Fitting a nanobody to a BspC domain-containing protein

How do you grip a surface where greasy and charged side chains sit side by side? Burying hydrocarbon generally pays, but burying a polar group costs energy unless it finds a partner. That is the problem at this largely helical site on our target, a BspC domain-containing protein from Chitinolyticbacter.

Here is the target, possibly a single domain: MNRLLLPLLLAAPLLASAAEAPQAVSADVIRCYERLLERVPKRTPYSSILASESQLAAGQVERQRSAFSSRISQPVDARVIIRGTGWRERTEVPLWLKCGLNNGQIVTWEVEKRVSQNPS

And here is our starting nanobody: QVKLEESGGGLVQAGGSLRLSCAASGRTDDIFLMGWFRQTPGKERELVAAIFQKSGSAHYADSVKGRFTISRDNAKSTVYLQMNSLKPEDTAVYYCAAVLESRAKIYWGPGTQVTVSS

Folding the sequences together gives this model.
């Protein structure tokens, strides 16, 4: 019985091996956030949105074919979900920042008030 | 109230290199993310690379990983895109973008043309 060769420690991607290694952020999360920064003030009552670096790093990419959301039935093959906030009038509102992707391209998006732990 | 100025675009043969620069001026202390997008005629702008200004963490589109490197000089509020092993498919207008922490707005540069001939 050998526990041979478990030294898969070749974490070569740890380029920032210093104490402050940043958490990776998906390119899809960054693209979604930048798209929403452009679109949300033009298309919604929110004059601005914000997500911190840590909120972007915690952004989720769900790679599963489904309807985008309960309000938007567009079929998508991936969904990006980011915790953020929006500014509406003089009120800061917690938001889900959401993009739907097909073949790596954003085909739909939505911002949704965060009233539960999961977006609809 | 952020202005972005790109430089370094031009014509280059396939396999060659270019280095783009983007200098930010104005209210630069609030910039937390800078990046490069590119656009070909008739298509949406696509992300190429982005870098967080505080952590220095860099992120790339899959099509450019291993060939392009984004870097920053926070003392001058400048980001660079080193583009190596260029392909004709990299031909586009490259736009610098900056995102401010306190505001939900992207600031864009005027763009610089990169043309890669075969």
């Amino acid at each position: 019985m050998n526990r041979l060769l478990l030294p898969l420690l070749l974490a070569a991607p740890l380029l920032a091996s210093a104490a402050e290694a940043p958490q990776a952020v998906s390119a899809d999360v960054i693209r979604c956030y930048e798209r929403l920064l452009e679109r949300v003030p033009k298309r919604t009552p929110y004059s601005s949105i914000l997500a911190s670096e840590s909120q972007l790093a915690a952004g989720q990419v769900e790679r599963q074919r489904s309807a985008f959301s309960s309000r938007i039935s567009q079929p998508v093959d991936a969904r990006v979900i980011i915790r953020g906030t929006g500014w509406r009038e003089r009120t800061e509102v917690p938001l889900w920042l959401k993009c739907g992707l097909n073949n790596g391209q954003i085909v739909t998006w939505e911002v949704e008030k965060r009233v539960s732990q999961n977006p609809s | 109230q952020v202005k972005l100025e790109e430089s370094g675009g031009g014509l280059v043969q396939a396999g060659g290199s270019l280095r783009l620069s983007c200098a930010a001026s104005g209210r630069t202390d609030d910039i937390f993310l800078m990046g490069w997008f590119r656009q070909t005629p008739g298509k949406e702008r696509e992300l190429v690379a982005a870098i967080f200004q505080k952590s220095g963490s860099a992120h790339y589109a899959d099509s450019v990983k291993g060939r392009f490197t984004i870097s920053r000089d926070n003392a001058k509020s400048t980001v660079y895109l080193q583009m190596n092993s260029l392909k004709p498919e990299d031909t586009a207008v490259y736009y610098c973008a900056a995102v401010l922490e306190s505001r939900a707005k992207i600031y864009w540069g005027p763009g610089t043309q990169v043309t890669v001939s075969s």

Numbering runs sequentially along each chain, without an antibody scheme. All structures and outcomes come from comparing computed models, and none is measured. Each trial makes one or more swaps in the parent sequence, meaning the best design so far. Swaps are always in the binder.

1. We begin with A104->G, which one would expect to bind more tightly than the parent sequence. In CDR3, the alanine rests against target I49, whereas glycine only grazes target Y33, L37, I49 and L50. Binder W108 gains contact with target E38, and binder I106 loses target E34. Perhaps dropping the methyl lets the loop settle differently. We keep the glycine.

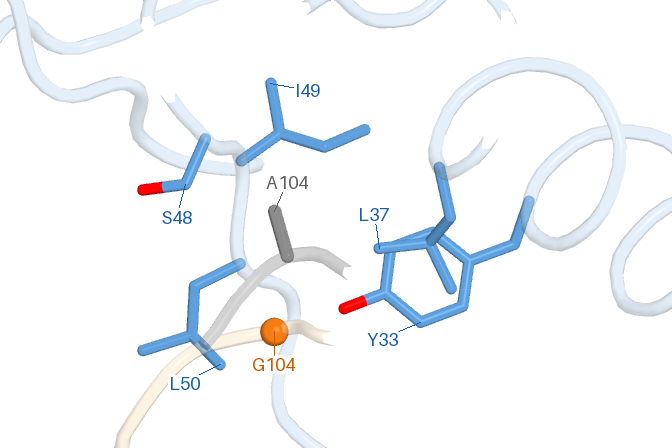
Here is A104->G, with the old side chain gray, the new residue orange, and target Y33, L37, S48, I49 and L50 blue. Each close-up shows one of several predicted models, with close polar atoms joined by dashes; the discussion ignores those that don't recur across predictions.

2. Assuming the binder acquires F52->N, the complex is predicted to be far less stable. This CDR2 phenylalanine lies against target V25, E53 and L56, and a small polar amide is probably a poor substitute on that partly greasy patch. The variant cannot be placed reliably, so its contacts are unknown. F52 stays.

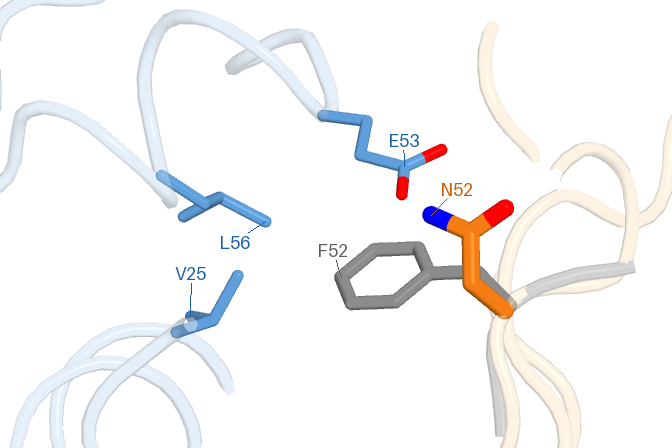
F52->N is laid onto the parent's pose, beside target V25, E53 and L56.

3. Taken as a set, F52->Y + L100->F + E101->D + I106->T may well bind far less tightly than the parent sequence, the prediction says. The swaps alter that same ring, two CDR3 residues skimming target L50, and an isoleucine resting on target L37. No dependable arrangement emerges, and we cannot blame any single swap. None is kept.

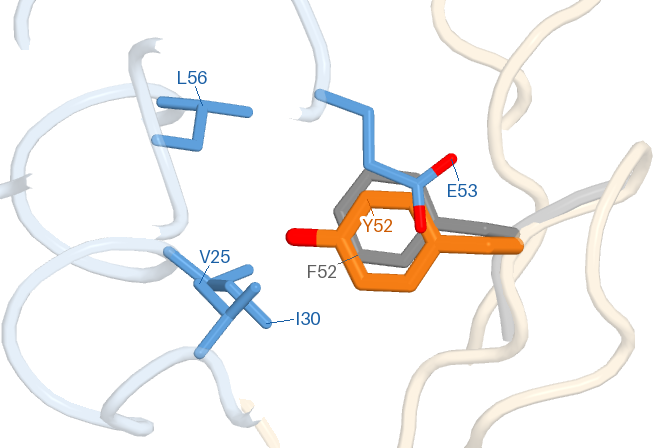
F52->Y is overlaid on the parent's pose, with target V25, I30, E53 and L56.

4. Next comes F32->Y + E101->S: a large predicted improvement on the parent sequence. In CDR1, F32 lies against target S52, E53 and L56. Tyrosine, with its added hydroxyl, instead meets target L50 and hydrogen bonds to target Y33 and the backbone of target A51. Binder position 101 brushes target L50 either way, but sheds a negative charge. Elsewhere, the backbone of binder R103 gains a hydrogen bond to target S48, while binder E44 loses a salt bridge to target R39. The tyrosine's bonds are a tempting explanation, but either swap could contribute. Both go forward.

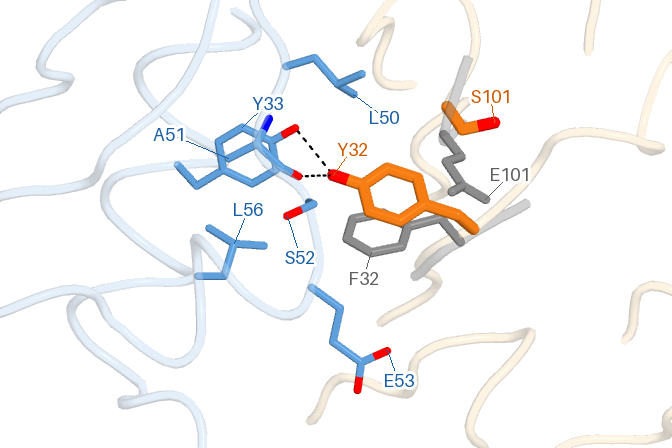
F32->Y + E101->S appears with target Y33, L50, A51, S52, E53 and L56.

5. One would expect the I106->L variant to bind about as tightly as the parent sequence. Both isomers cover target L37, and leucine also reaches target E38. Binder L47 picks up target R31, while binder W108 loses a hydrogen bond to target E38. It looks like an even trade, and the parent sequence stands.

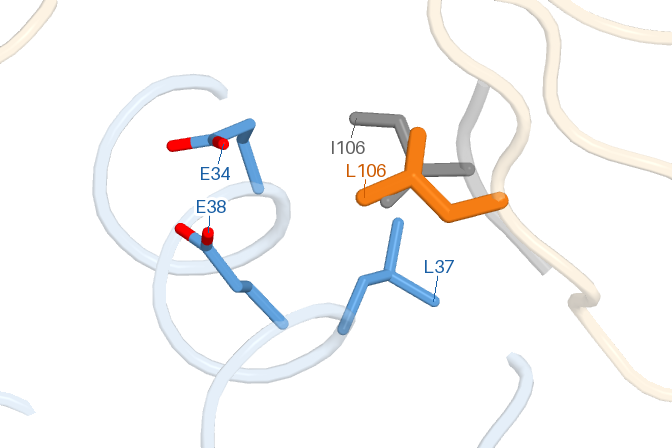
I106->L is shown beside target E34, L37 and E38.

6. If the binder acquires M34->V + R103->P, the modelled complex is less stable. Position 34, in CDR1, has no lasting target contact either way. In CDR3, the backbone of R103 hydrogen bonds to target S48, which proline only grazes. Proline lacks an amide hydrogen and restricts the backbone, so it may disturb that bond, though the swaps are not separated. The binder's L47 and W108 contacts change as in trial 5. We keep neither swap.

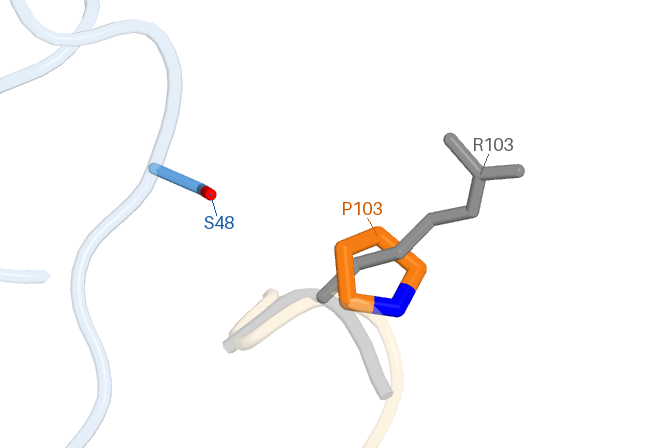
R103->P is drawn next to target S48.

7. Taken alone, S101->D is predicted to bind far less tightly than the parent sequence. Both residues merely brush target L50. Binder W108 loses its hydrogen bond to target E38, but that also happens in trial 5 at no net cost, so the contacts explain little. Possibly a carboxylate is unwelcome near the leucine, which would also fit the removal of glutamate in trial 4. Serine stays.

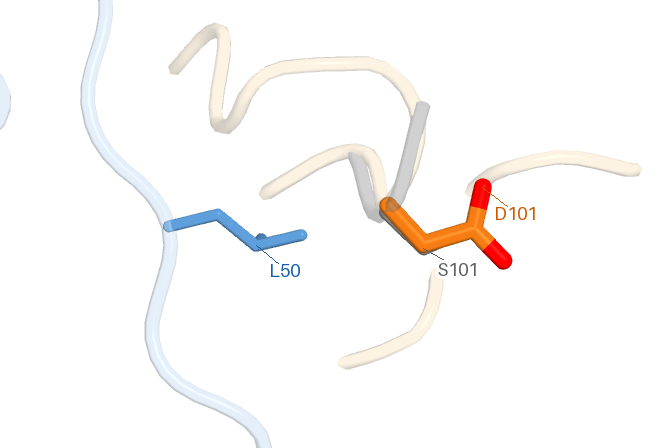
S101->D is seen alongside target L50.

8. Now M34->A + L100->T + S102->D + I106->L: a computed improvement on the parent sequence. Binder positions 34 and 102 make no persistent target contact before or after, position 100 still skims target L50, and position 106 still covers target L37. Elsewhere, binder L33 gains target Y33 and binder L47 gains target R31, while binder W108 loses its bond to target E38. The benefit may be indirect, through better seating of those leucines, and no single swap earns the credit. All four go forward.

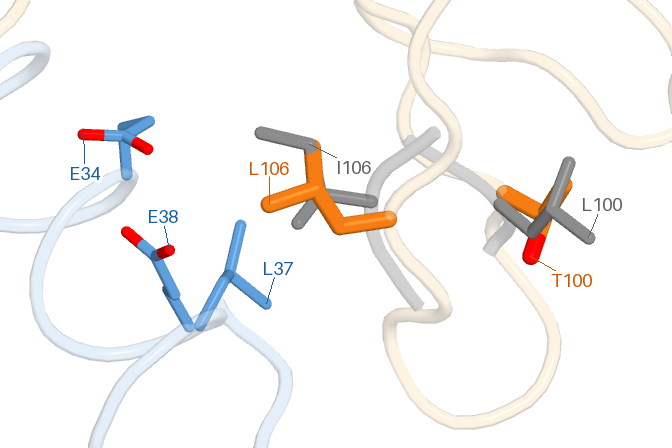
I106->L + L100->T is shown with target E34, L37 and E38.

9. With Q53->L, one would expect tighter binding than with the parent sequence. Neither glutamine nor leucine holds a steady contact with the target, so the contacts do not explain it. An effect on the shape of CDR2, next to binder F52, is only a guess. The leucine is kept.

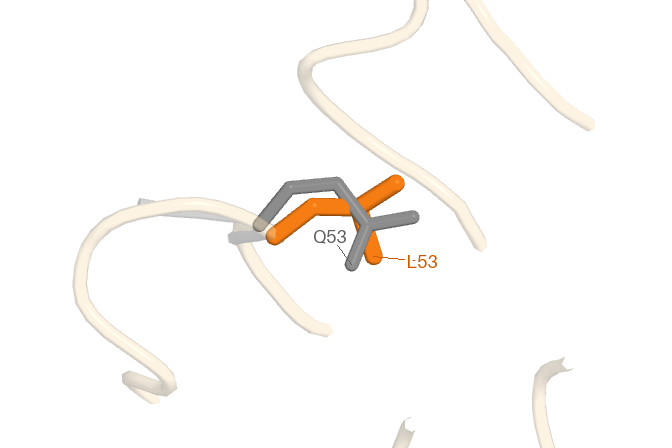
Q53->L is shown with no target residue near enough to draw.

10. Give the binder Y32->F + F52->G + S55->N + T100->R, and the complex is predicted to be far less stable. The tyrosine loses its hydroxyl, the CDR2 ring vanishes, the serine that hydrogen bonds to target E53 is replaced, and a charge arrives at a position bordering target L50. Any of these could hurt, and we have no trustworthy pose to consult. The parent sequence stands.

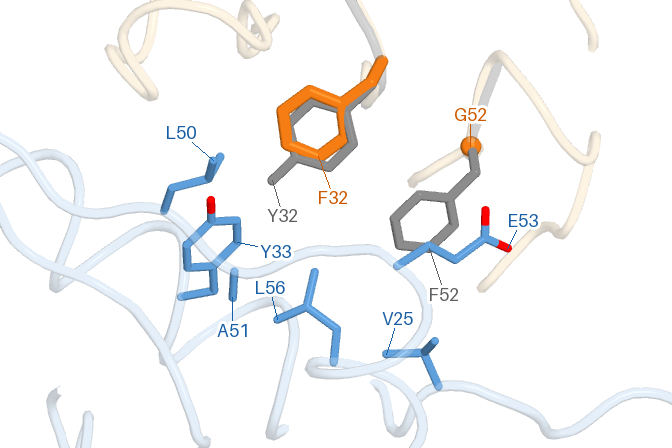
Y32->F + F52->G is laid onto the parent's pose, among target V25, Y33, L50, A51, E53 and L56.

11. As a pair, L33->N + H59->M may well bind far less tightly than the parent sequence, going by the models. Asparagine gives up the leucine's contact with target Y33. In CDR2, methionine keeps the histidine's contacts with target V25 and I30, but loses target A24 and the hydrogen bond to the V25 backbone. Binder L47, A50 and L106 also lose contacts. Both lost packing and the missing bond plausibly matter, and neither swap is kept.

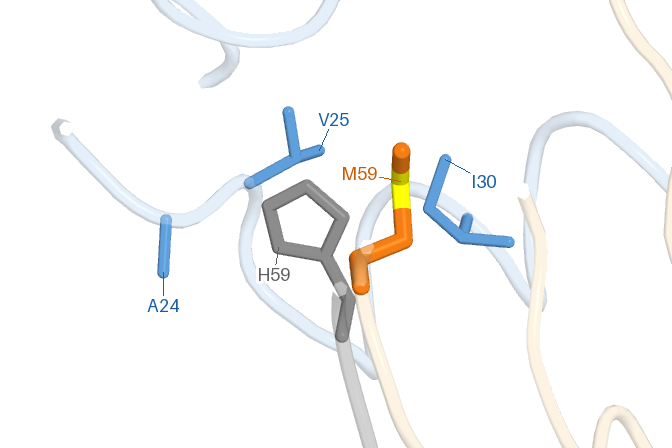
H59->M appears beside target A24, V25 and I30.

12. For Y32->R, the prediction is a large step back from the parent sequence. Arginine preserves the hydrogen bond to the backbone of target A51, but loses the bond to target Y33 and the packing against target L50. This single swap suggests that the spot suits a ring with a polar tip better than a flexible, charged donor. Tyrosine stays.

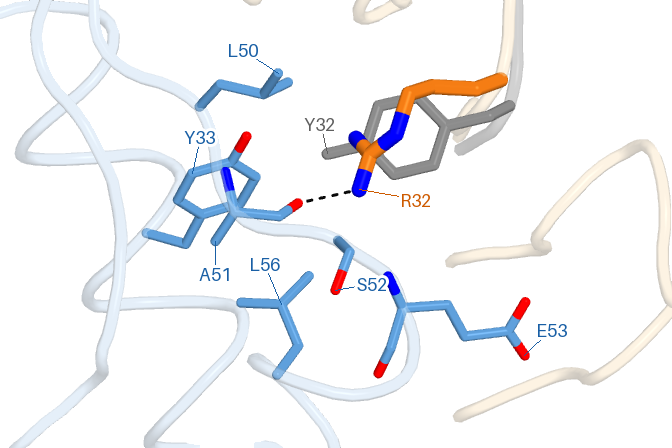
Y32->R is drawn among target Y33, L50, A51, S52, E53 and L56.

13. One would expect Y32->M + L33->Q + F52->L + G104->A to bind far more weakly than the parent sequence. Two aromatic rings leave the interface, the leucine against target Y33 turns polar, and a methyl returns near target I49. Lost packing is a reasonable suspicion, but the variant's placement is too uncertain to check it. Nothing carries forward.

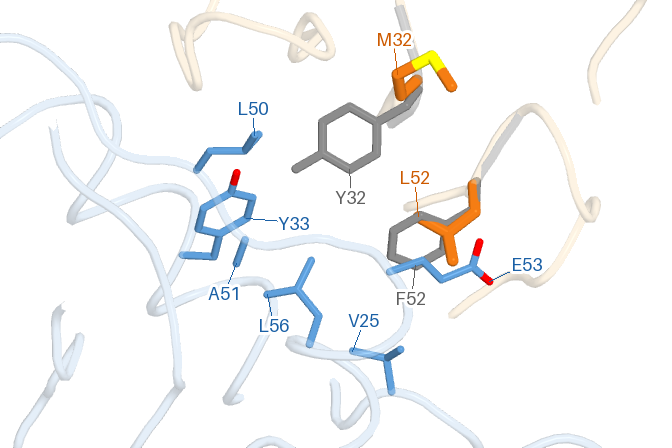
Y32->M + F52->L is overlaid on the parent's pose, with target V25, Y33, L50, A51, E53 and L56.

14. Assuming the binder takes only F52->L, the computed complex is far less stable. Leucine still touches target E53 but no longer covers target V25 or L56. Binder R103 loses its bond to target S48, although binder Y32 and H59 gain contacts with target E53 and S26, respectively. Being hydrophobic is apparently insufficient without the ring's reach. We keep F52.

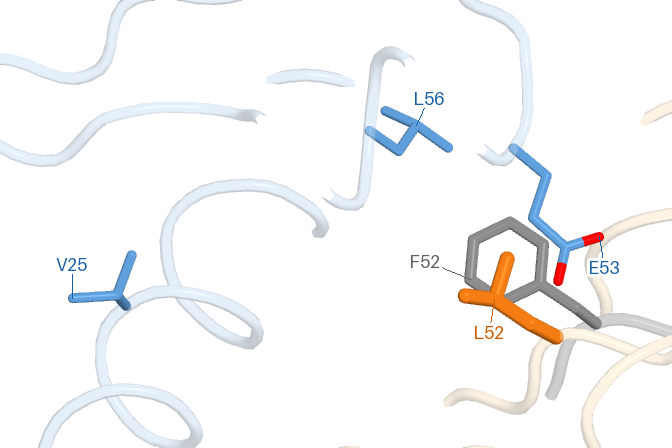
F52->L is shown against target V25, E53 and L56.

15. On its own, F52->W is predicted to bind far less tightly than the parent sequence. Tryptophan retains target E53 and L56 but trades target V25 for target S52, and the binder shifts position. Together with the asparagine and leucine results, this suggests a space that fits phenylalanine closely. The swap is dropped.

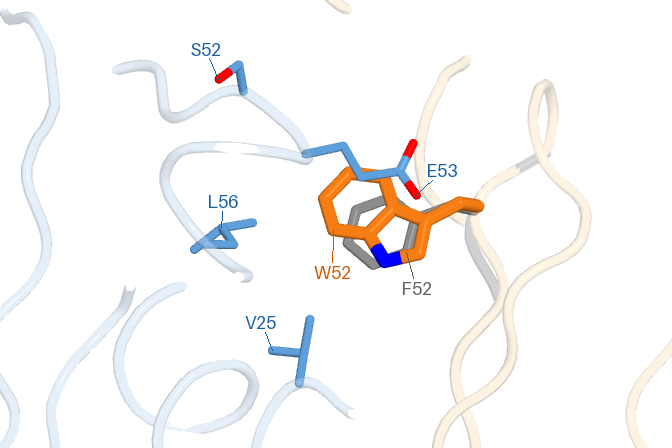
F52->W is seen with target V25, S52, E53 and L56.

16. Consider Y32->A + A50->Y + S55->H + H59->R: a large predicted regression from the parent sequence. The swaps remove the CDR1 tyrosine, put bulk where alanine meets target I30, and replace the hydrogen bond partners of target E53 and V25. Crowding and lost bonds are both plausible, but no reliable pose tells them apart. The parent sequence stands.

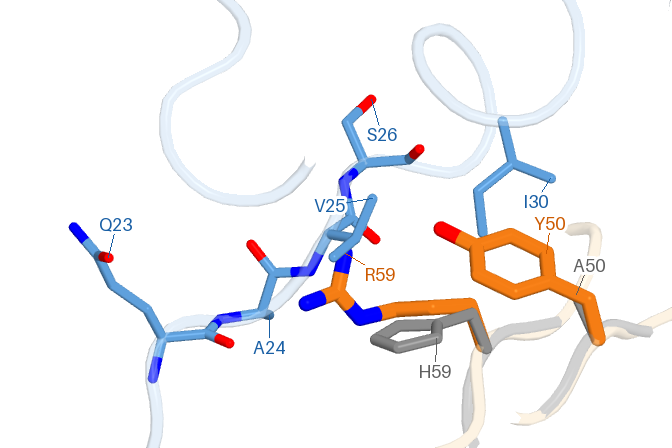
H59->R + A50->Y is laid onto the parent's pose, near target Q23, A24, V25, S26 and I30.

The best design overall comes from trial 9 and carries F32->Y + M34->A + Q53->L + L100->T + E101->S + S102->D + A104->G + I106->L. It is predicted to bind far better than the start, with a confidently modelled interface.

Here is its sequence: QVKLEESGGGLVQAGGSLRLSCAASGRTDDIYLAGWFRQTPGKERELVAAIFLKSGSAHYADSVKGRFTISRDNAKSTVYLQMNSLKPEDTAVYYCAAVTSDRGKLYWGPGTQVTVSS

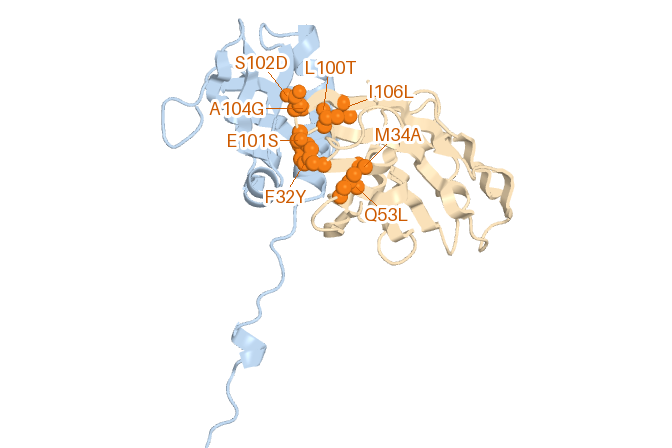
The whole final complex shows the target in pale blue and the binder in pale orange, with side chains that differ from the start as orange spheres.

So what does this target want? The predictions favor two particular rings on the binder: tyrosine at 32, lying on target L50 while bonding to target Y33 and A51, and phenylalanine at 52, spanning target V25, E53 and L56. In CDR3 they favor glycine at 104, small neutral serine at 101, and leucine or isoleucine at 106 over target L37.

On the weaker evidence of combined swaps, they favor keeping greasy L33 against target Y33, small A50 against target I30, and the hydrogen bonds from binder S55, H59 and R103. The binder's framework also takes part, untested by any swap, with F37 and W108 on target E34, L47 on target A27, I30 and R31, and E44 paired with target R35.

What the predictions disfavor is shrinking or enlarging the binder's F52, arginine at 32, an acid at 101 and, less certainly, proline at 103.